Researcher: A tryptophan lies on a strand of this site on the bacterial copper chaperone CopZ, next to a glutamate. What does a nanobody need there?

The target sequence is MKSQIHLCQADIPTEILVFKTNLATKKRGKAAGHILNQNSSIVEWSIDMEDIDNVLRIVTSGNISEYQIIKMLRTNGFLCEILLD

The starting nanobody, numbered sequentially along its chain, is EVQLVESGGGLVEAGGSLRLSCVASGLASSNYAMAWFRQVPGQEREFVSHISKLGLLKYYADSVKGRFTISRDNAKNAMYLQMNELKPDDTAVYYCAAGTQGFFDPKEPDDYDFWGQGTQVTVSS

Predicted starting complex, target first:
Amino acid sequence: MKSQIHLCQADIPTEILVFKTNLATKKRGKAAGHILNQNSSIVEWSIDMEDIDNVLRIVTSGNISEYQIIKMLRTNGFLCEILLD
Amino acid sequence: EVQLVESGGGLVEAGGSLRLSCVASGLASSNYAMAWFRQVPGQEREFVSHISKLGLLKYYADSVKGRFTISRDNAKNAMYLQMNELKPDDTAVYYCAAGTQGFFDPKEPDDYDFWGQGTQVTVSS
């Protein structure tokens, strides 16, 4: 008898990564969001545009690093750096 | 048709607690982010709190941080606001809002597509 191993989203560790950005306008936020939405390792994200640092919070499945996110955004013309808290 | 129905408002003494509920119909709960806004007559609506569609990201206005807790139960299509340490300044009509977009500006009312009718919260001193 074969046993079937079920993997679901709850079994995959998730992590919240926090960045300082220049996503200060809806136009920039939409452009950055389009890029983030194309990556399957990014589960959810949001931008606090009213924060002085335009804080971007990203929930990941753990298959993408902070530096990969920074590179992805910088390659597309956005400022992005780790926000140590 | 999408409907958001708030409940749980009322009159409470300062220092007390209330729990607001918002039940959505006409939307699958995992497809929208939700928020609470409040409004005092003669003033613009004020952001209170936001919760992402999976509940993994939460935001609070500075004036309520540490006192209010937002949560959701997607199986029930419901969002909640636990309000502790209530102050007279918290007196307002509280509105539930929902947005279906992939882009989120949690504090911007125009980013939310659907709104409830509001529930009155009155905090006496």

Modeller: Initially CDR2 lies against target E44, W45 and S46, while CDR3 reaches the helix carrying K26 and the D48–E50 loop. All structures and outcomes here come from computation rather than experiment.

Researcher: What does G55→R/L57→M do in CDR2?

Modeller: Binder G55 only grazes target E44, while L57 rests on I16, W45 and V59. Predicted affinity is lower, so the parent sequence stays. The mutant has no reliable pose, and either substitution could be responsible.

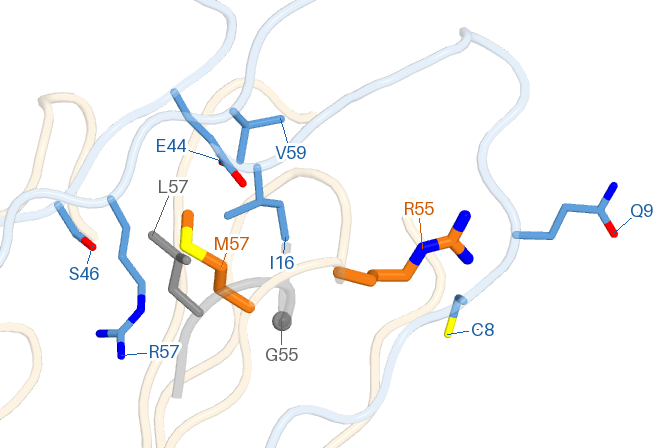
G55→R/L57→M near target I16, E44 and V59, with old side chains gray, new ones orange and target residues blue. The close-ups each come from a single predicted structure, whose polar contacts are dashed; a bond that most other predictions lack is treated as absent in the text.

Researcher: And L56→Q/L57→S?

Modeller: Binder L56 lies against target E44 and V59, beside L57's hydrophobic patch. This mutant is a poorer predicted binder and is dropped. Its placement is uncertain, but polar side chains would plausibly cover that patch less well.

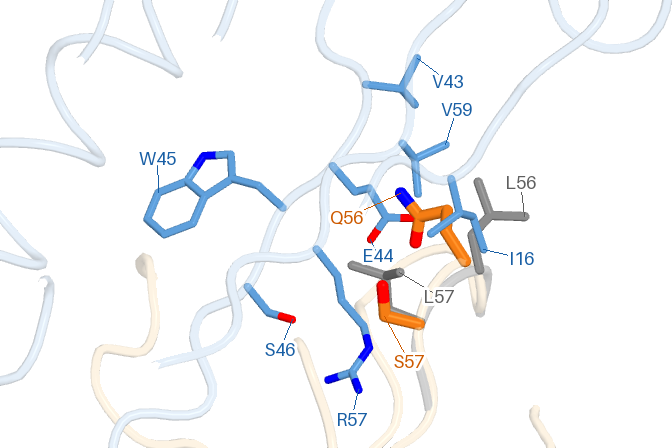
L56→Q/L57→S laid onto the parent's pose, near target I16, E44, W45 and V59.

Researcher: What about S52→N/L56→H?

Modeller: Binder S52 hydrogen-bonds to target E44, which L56 also touches. The modelled interaction gets weaker, and neither substitution is kept. Without a dependable pose, I can only suspect disrupted contacts around the glutamate.

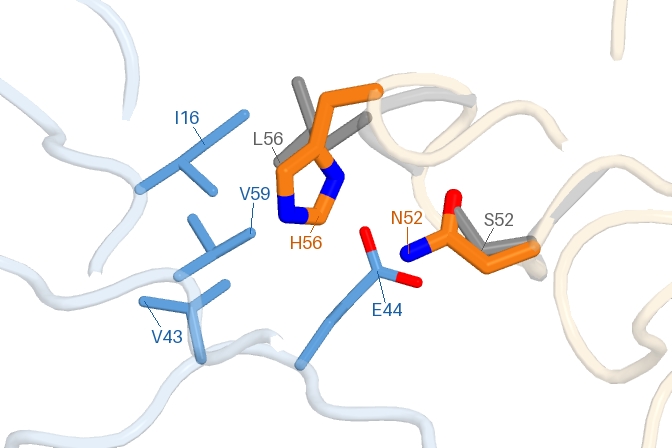
S52→N/L56→H laid onto the parent's pose, near target V43, E44 and V59.

Researcher: In CDR3, how does F104→L fare?

Modeller: Binder F104 just brushes target W45 and I47. The predicted effect is positive, and this becomes the parent sequence. The contacts don't explain it: L104 makes no consistent target contact, and binder Y59 loses its packing against target R57.

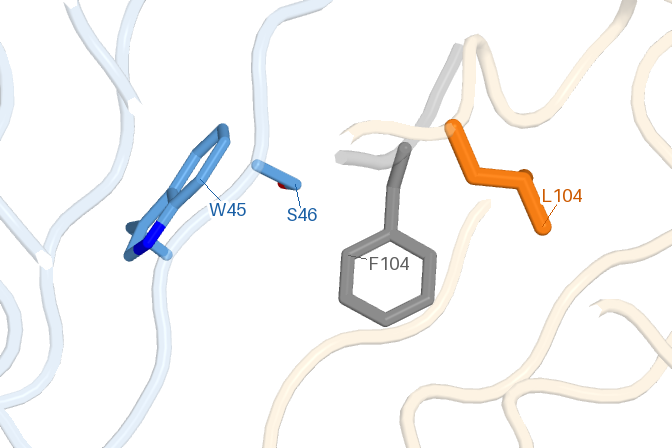
F104→L near target W45 and S46.

Researcher: What happens with S52→L?

Modeller: It replaces the binder serine that hydrogen-bonds to target E44. Predicted affinity is much lower, so serine stays. No trustworthy pose emerges; leucine cannot donate that bond and may be too bulky, as asparagine may have been.

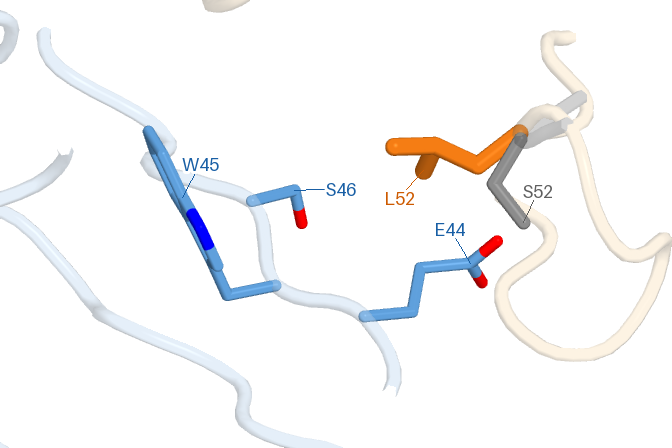
S52→L near target E44, W45 and S46.

Researcher: And F103→G/K107→R/E108→R?

Modeller: Binder F103 covers target K26, G29, K30, W45, I47 and M49. K107 forms a salt bridge with target D48 and touches E50, while E108 skims K26. The mutant is a better predicted binder, and all three substitutions carry forward.

G103 makes a backbone-to-backbone hydrogen bond with target I47, and binder L104 now reaches G29 and K30. R107 keeps lysine's contacts, R108 grazes E50, and binder Y59 regains target R57. CDR3 may be settling differently, with added positive charge suiting the acidic loop, but no single substitution can take the credit.

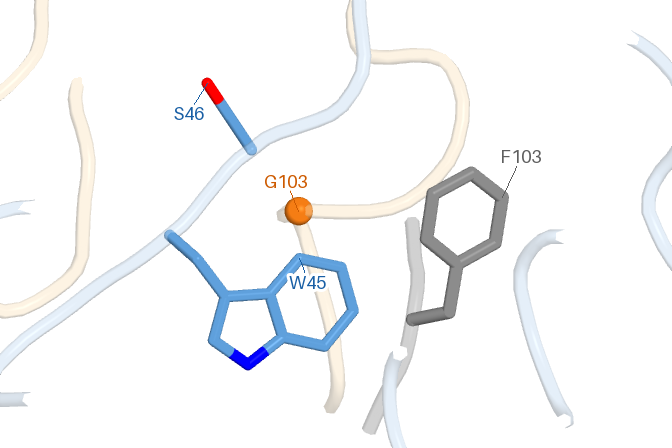
F103→G near target W45 and S46, with the old binder laid onto the new pose.

Researcher: What comes of L56→K/R107→H?

Modeller: Binder L56 contacts target E44 and V59; R107 pairs with D48 and touches E50. The modelled interaction gets much weaker, leaving the parent sequence in place. K56 retains only V59 and H107 only E50. Histidine is shorter and mostly uncharged, so the lost salt bridge probably contributes.

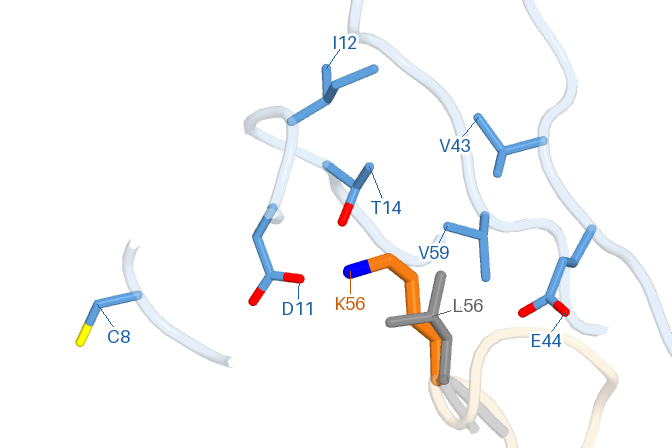
L56→K near target V43, E44 and V59.

Researcher: How about K53→R?

Modeller: Binder K53 hydrogen-bonds to target E44 through its backbone. The predicted effect is strongly negative, and lysine is retained. R53 bonds to the backbone of target V43 instead, and the pose shifts. Despite the conserved charge, arginine may draw CDR2 out of position.

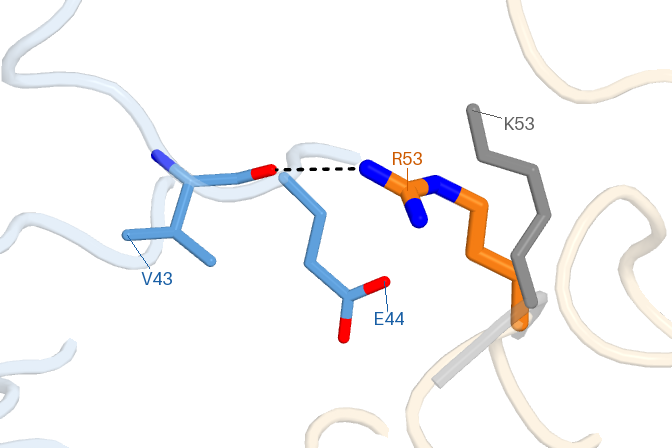
K53→R near target V43 and E44.

Researcher: What does D105→F/P106→T do?

Modeller: Binder D105 shares a backbone hydrogen bond with target I47 and rests on M49, with its negative charge near E50. P106 hardly touches I47. Predicted affinity is much higher, making this the parent sequence.

F105 keeps the backbone bond and lies against target D48, while T106 grazes E50. Binder S52, L57 and L104 gain packing on target E44, R57 and I47 respectively, though binder Y59 loses D48. Relief of charge repulsion is a likely reason, but removing proline could also help the loop settle.

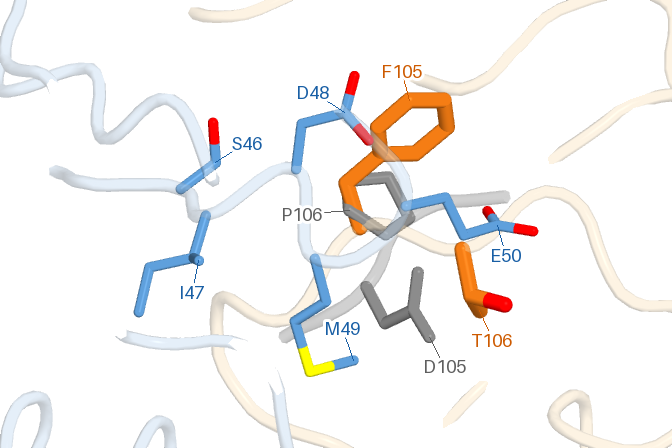
D105→F/P106→T beside target I47, D48, M49 and E50.

Researcher: And L56→F?

Modeller: Binder L56 now has a backbone hydrogen bond to target E44, besides packing against E44 and V59. Predicted affinity is essentially unchanged, so leucine stays. F56 preserves those contacts and adds target V43, suggesting room for a ring but little benefit.

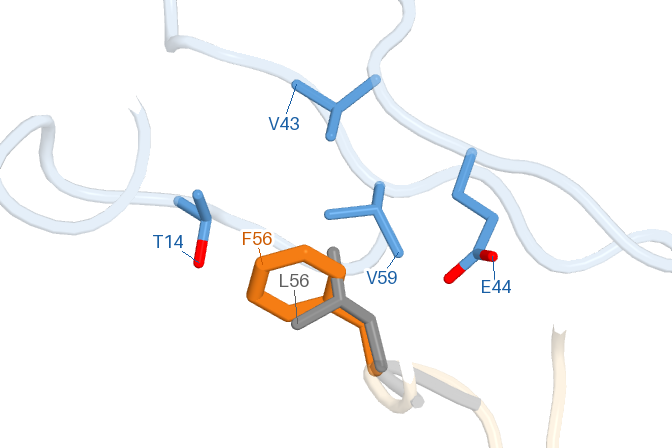
L56→F near target V43, E44 and V59.

Researcher: What about L54→I/L57→N/R107→H?

Modeller: Binder L54 touches target E44 and bonds to it through the backbone. L57 spans target I16, E44, W45, S46, R57 and V59, and R107 forms salt bridges with D48 and E50. This is a much poorer predicted binder and is set aside.

I54 behaves like leucine. N57 hydrogen-bonds to target E44 and R57 but gives up I16, W45 and V59, while H107 reaches E50 without either salt bridge. The new bonds apparently cannot offset the lost hydrophobic cover and charge pairing.

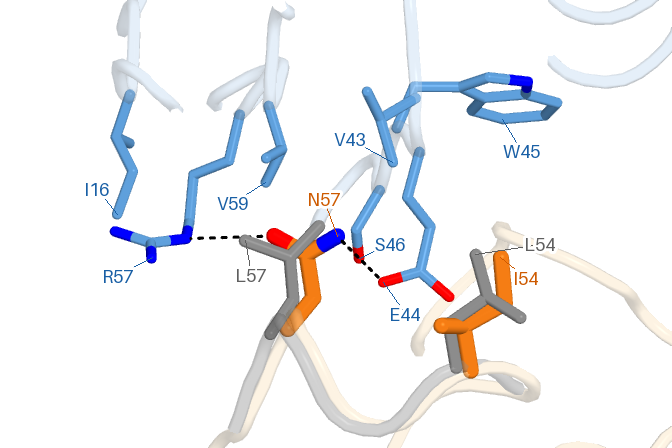
L54→I/L57→N near target I16, E44, W45, R57 and V59.

Researcher: And L54→R?

Modeller: That replaces the same binder leucine on target E44. The predicted effect is about neutral, and the parent sequence stands. R54 keeps the backbone bond and packing without forming a salt bridge, and binder Q101 picks up target K30. The backbone may matter more here than the side chain.

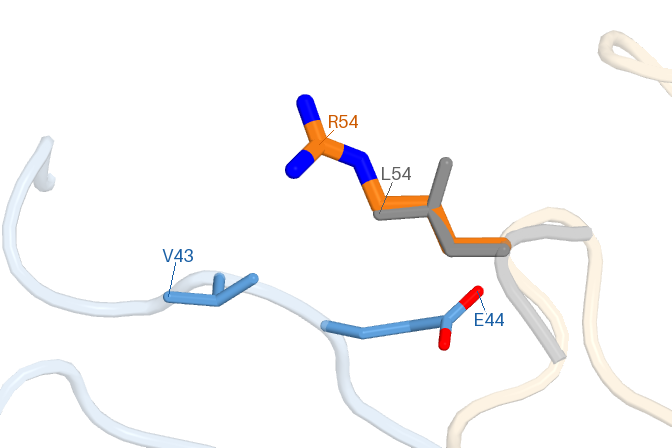
L54→R near target V43 and E44.

Researcher: How does L54→N/G55→K/L104→R fare?

Modeller: Binder L54 and G55 sit by target E44, while L104 now covers K26, G29, K30, W45, I47 and M49. The modelled interaction gets far weaker, so nothing is kept. The pose is unreliable. Arginine would seem ill suited to a hydrophobic patch flanked by lysines, but the CDR2 substitutions may contribute too.

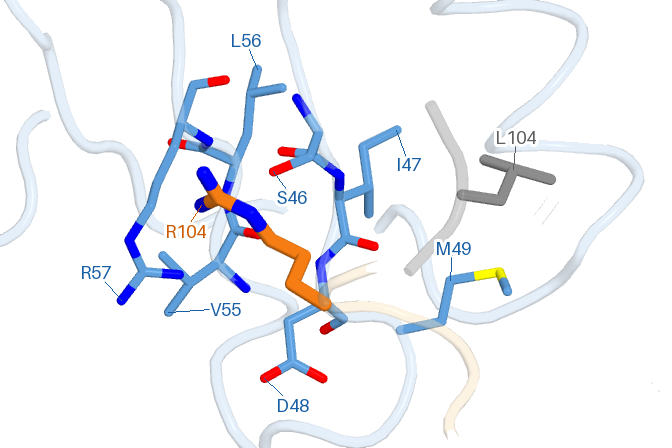
L104→R laid onto the parent's pose, near target I47, D48 and M49.

Researcher: What happens with G103→Y?

Modeller: Binder G103 contributes its backbone bond to target I47. The mutant is a comparable predicted binder, and glycine remains. Y103 keeps that bond, hydrogen-bonds to the backbone of target K26, and covers G29, K30, W45 and I47. Binder T106 gains a bond to E50, but L104 loses K26 and G29, and Y59 loses packing on S46. The ring seems largely to take over its neighbour's space.

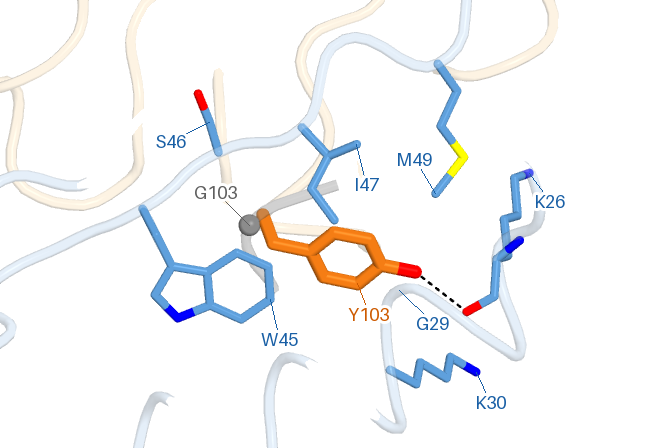
G103→Y near target K26, G29, K30, W45 and I47.

Researcher: And G55→A/R107→K?

Modeller: Binder G55 skims target E44; R107 pairs with D48 and E50 and has a backbone bond to E50. Predicted affinity is lower, so the parent sequence holds. A55 still only skims, and K107 keeps just the backbone bond. Binder L104 also loses target K30, though F105 gains a backbone bond to M49. Arginine's broad guanidinium may span the acids better, but alanine could also strain CDR2.

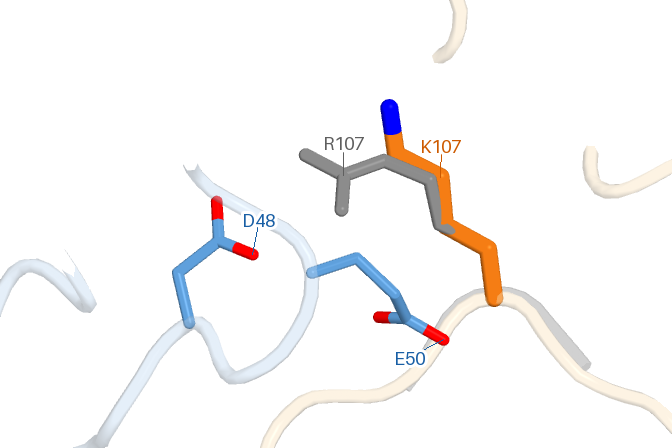
R107→K near target D48 and E50.

Researcher: What does K58→T/G99→S do?

Modeller: Neither binder K58, in CDR2, nor G99, in CDR3, touches the target consistently. The modelled interaction gets stronger, and both substitutions enter the parent sequence. T58 makes a backbone hydrogen bond to target R57, while S99 has no steady contact. Binder F105 gains a backbone bond to target M49, and L104 loses I47. Subtle loop repositioning could explain the gain, from either substitution.

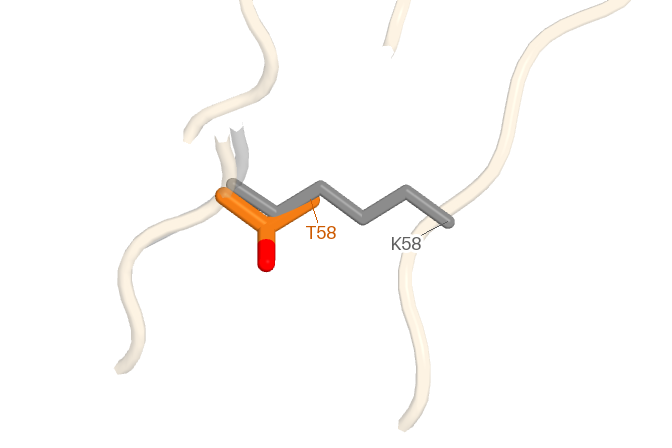
K58→T, with no target residue close enough to be drawn.

Researcher: How about L57→Y/Y59→G/G103→L?

Modeller: Binder L57 covers the patch around target I16, W45 and V59. Binder Y59 hydrogen-bonds to target S46 and lies against S46 and R57, while G103 bonds to I47. The predicted effect is strongly negative, and the mutant is discarded. No convincing pose is available, though crowding at binder 57 and losing the tyrosine at 59 are plausible causes.

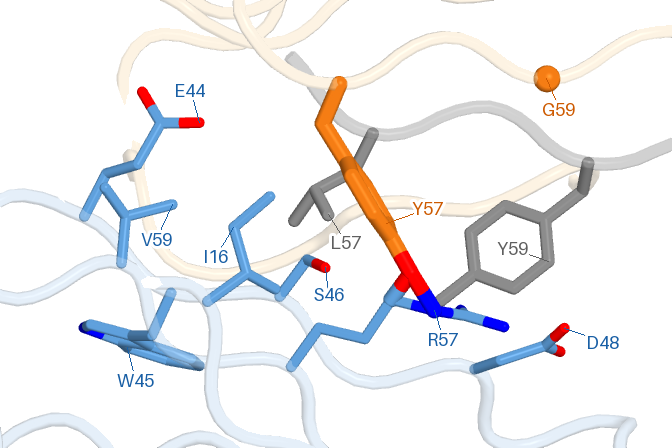
L57→Y/Y59→G near target I16, W45, S46, R57 and V59.

Researcher: And L56→I/Y59→D/G103→Q?

Modeller: Binder L56 engages target E44 and V59, Y59 engages S46 and R57, and G103 bonds to I47. This is a poorer predicted binder, so the parent sequence stays. D59 forms a salt bridge with target R57, and Q103 keeps the backbone bond while touching W45. However, binder I56 and L57 both lose E44, and the S46 hydrogen bond disappears. Those losses probably outweigh the new charge pair.

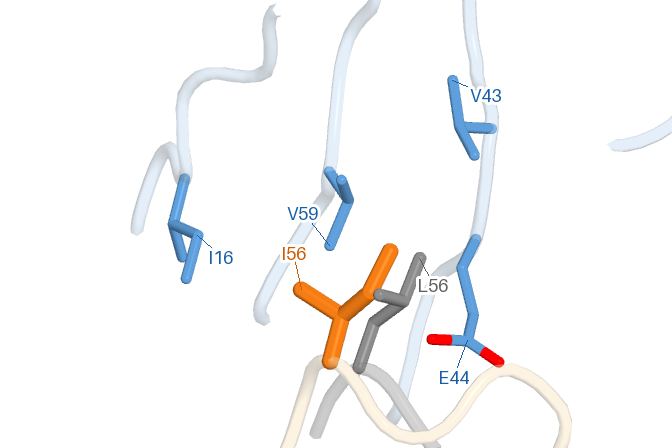
L56→I near target I16, V43, E44 and V59.

Researcher: Which design comes out best overall?

Modeller: The one carrying K58→T/G99→S/F103→G/F104→L/D105→F/P106→T/K107→R/E108→R. Its predicted affinity is much higher than the starting nanobody's, and its interface is modelled with confidence.

Its sequence is EVQLVESGGGLVEAGGSLRLSCVASGLASSNYAMAWFRQVPGQEREFVSHISKLGLLTYYADSVKGRFTISRDNAKNAMYLQMNELKPDDTAVYYCAASTQGGLFTRRPDDYDFWGQGTQVTVSS

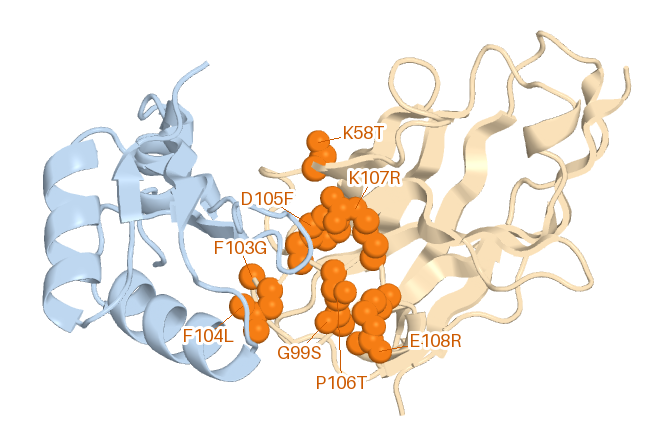
The whole final complex, with the target pale blue, the binder pale orange and side chains that differ from the start as orange spheres.

Researcher: So what does this target want from a binder?

Modeller: In CDR2, the predictions favor small, polar S52 bonding to target E44, supported by the backbones of binder K53, L54 and L56. Position 54 tolerates arginine, and 56 accepts leucine or phenylalanine. They favor binder L57 over target I16, W45 and V59, and binder Y59 against target S46 and R57, although those preferences come from combined substitutions.

In CDR3, they favor backbone pairing from binder 103 and 105 to target I47 and M49, with glycine or tyrosine at 103 and an uncharged residue such as phenylalanine at 105. Hydrophobic L104 covers the area between target W45 and the helix. Binder R107 pairs with target D48 and E50, and D111 with K26.

The predictions argue against bulk at binder 52, arginine at 53, polar replacements for 56 and 57, histidine at 107, and negative charge beside the target's acidic loop.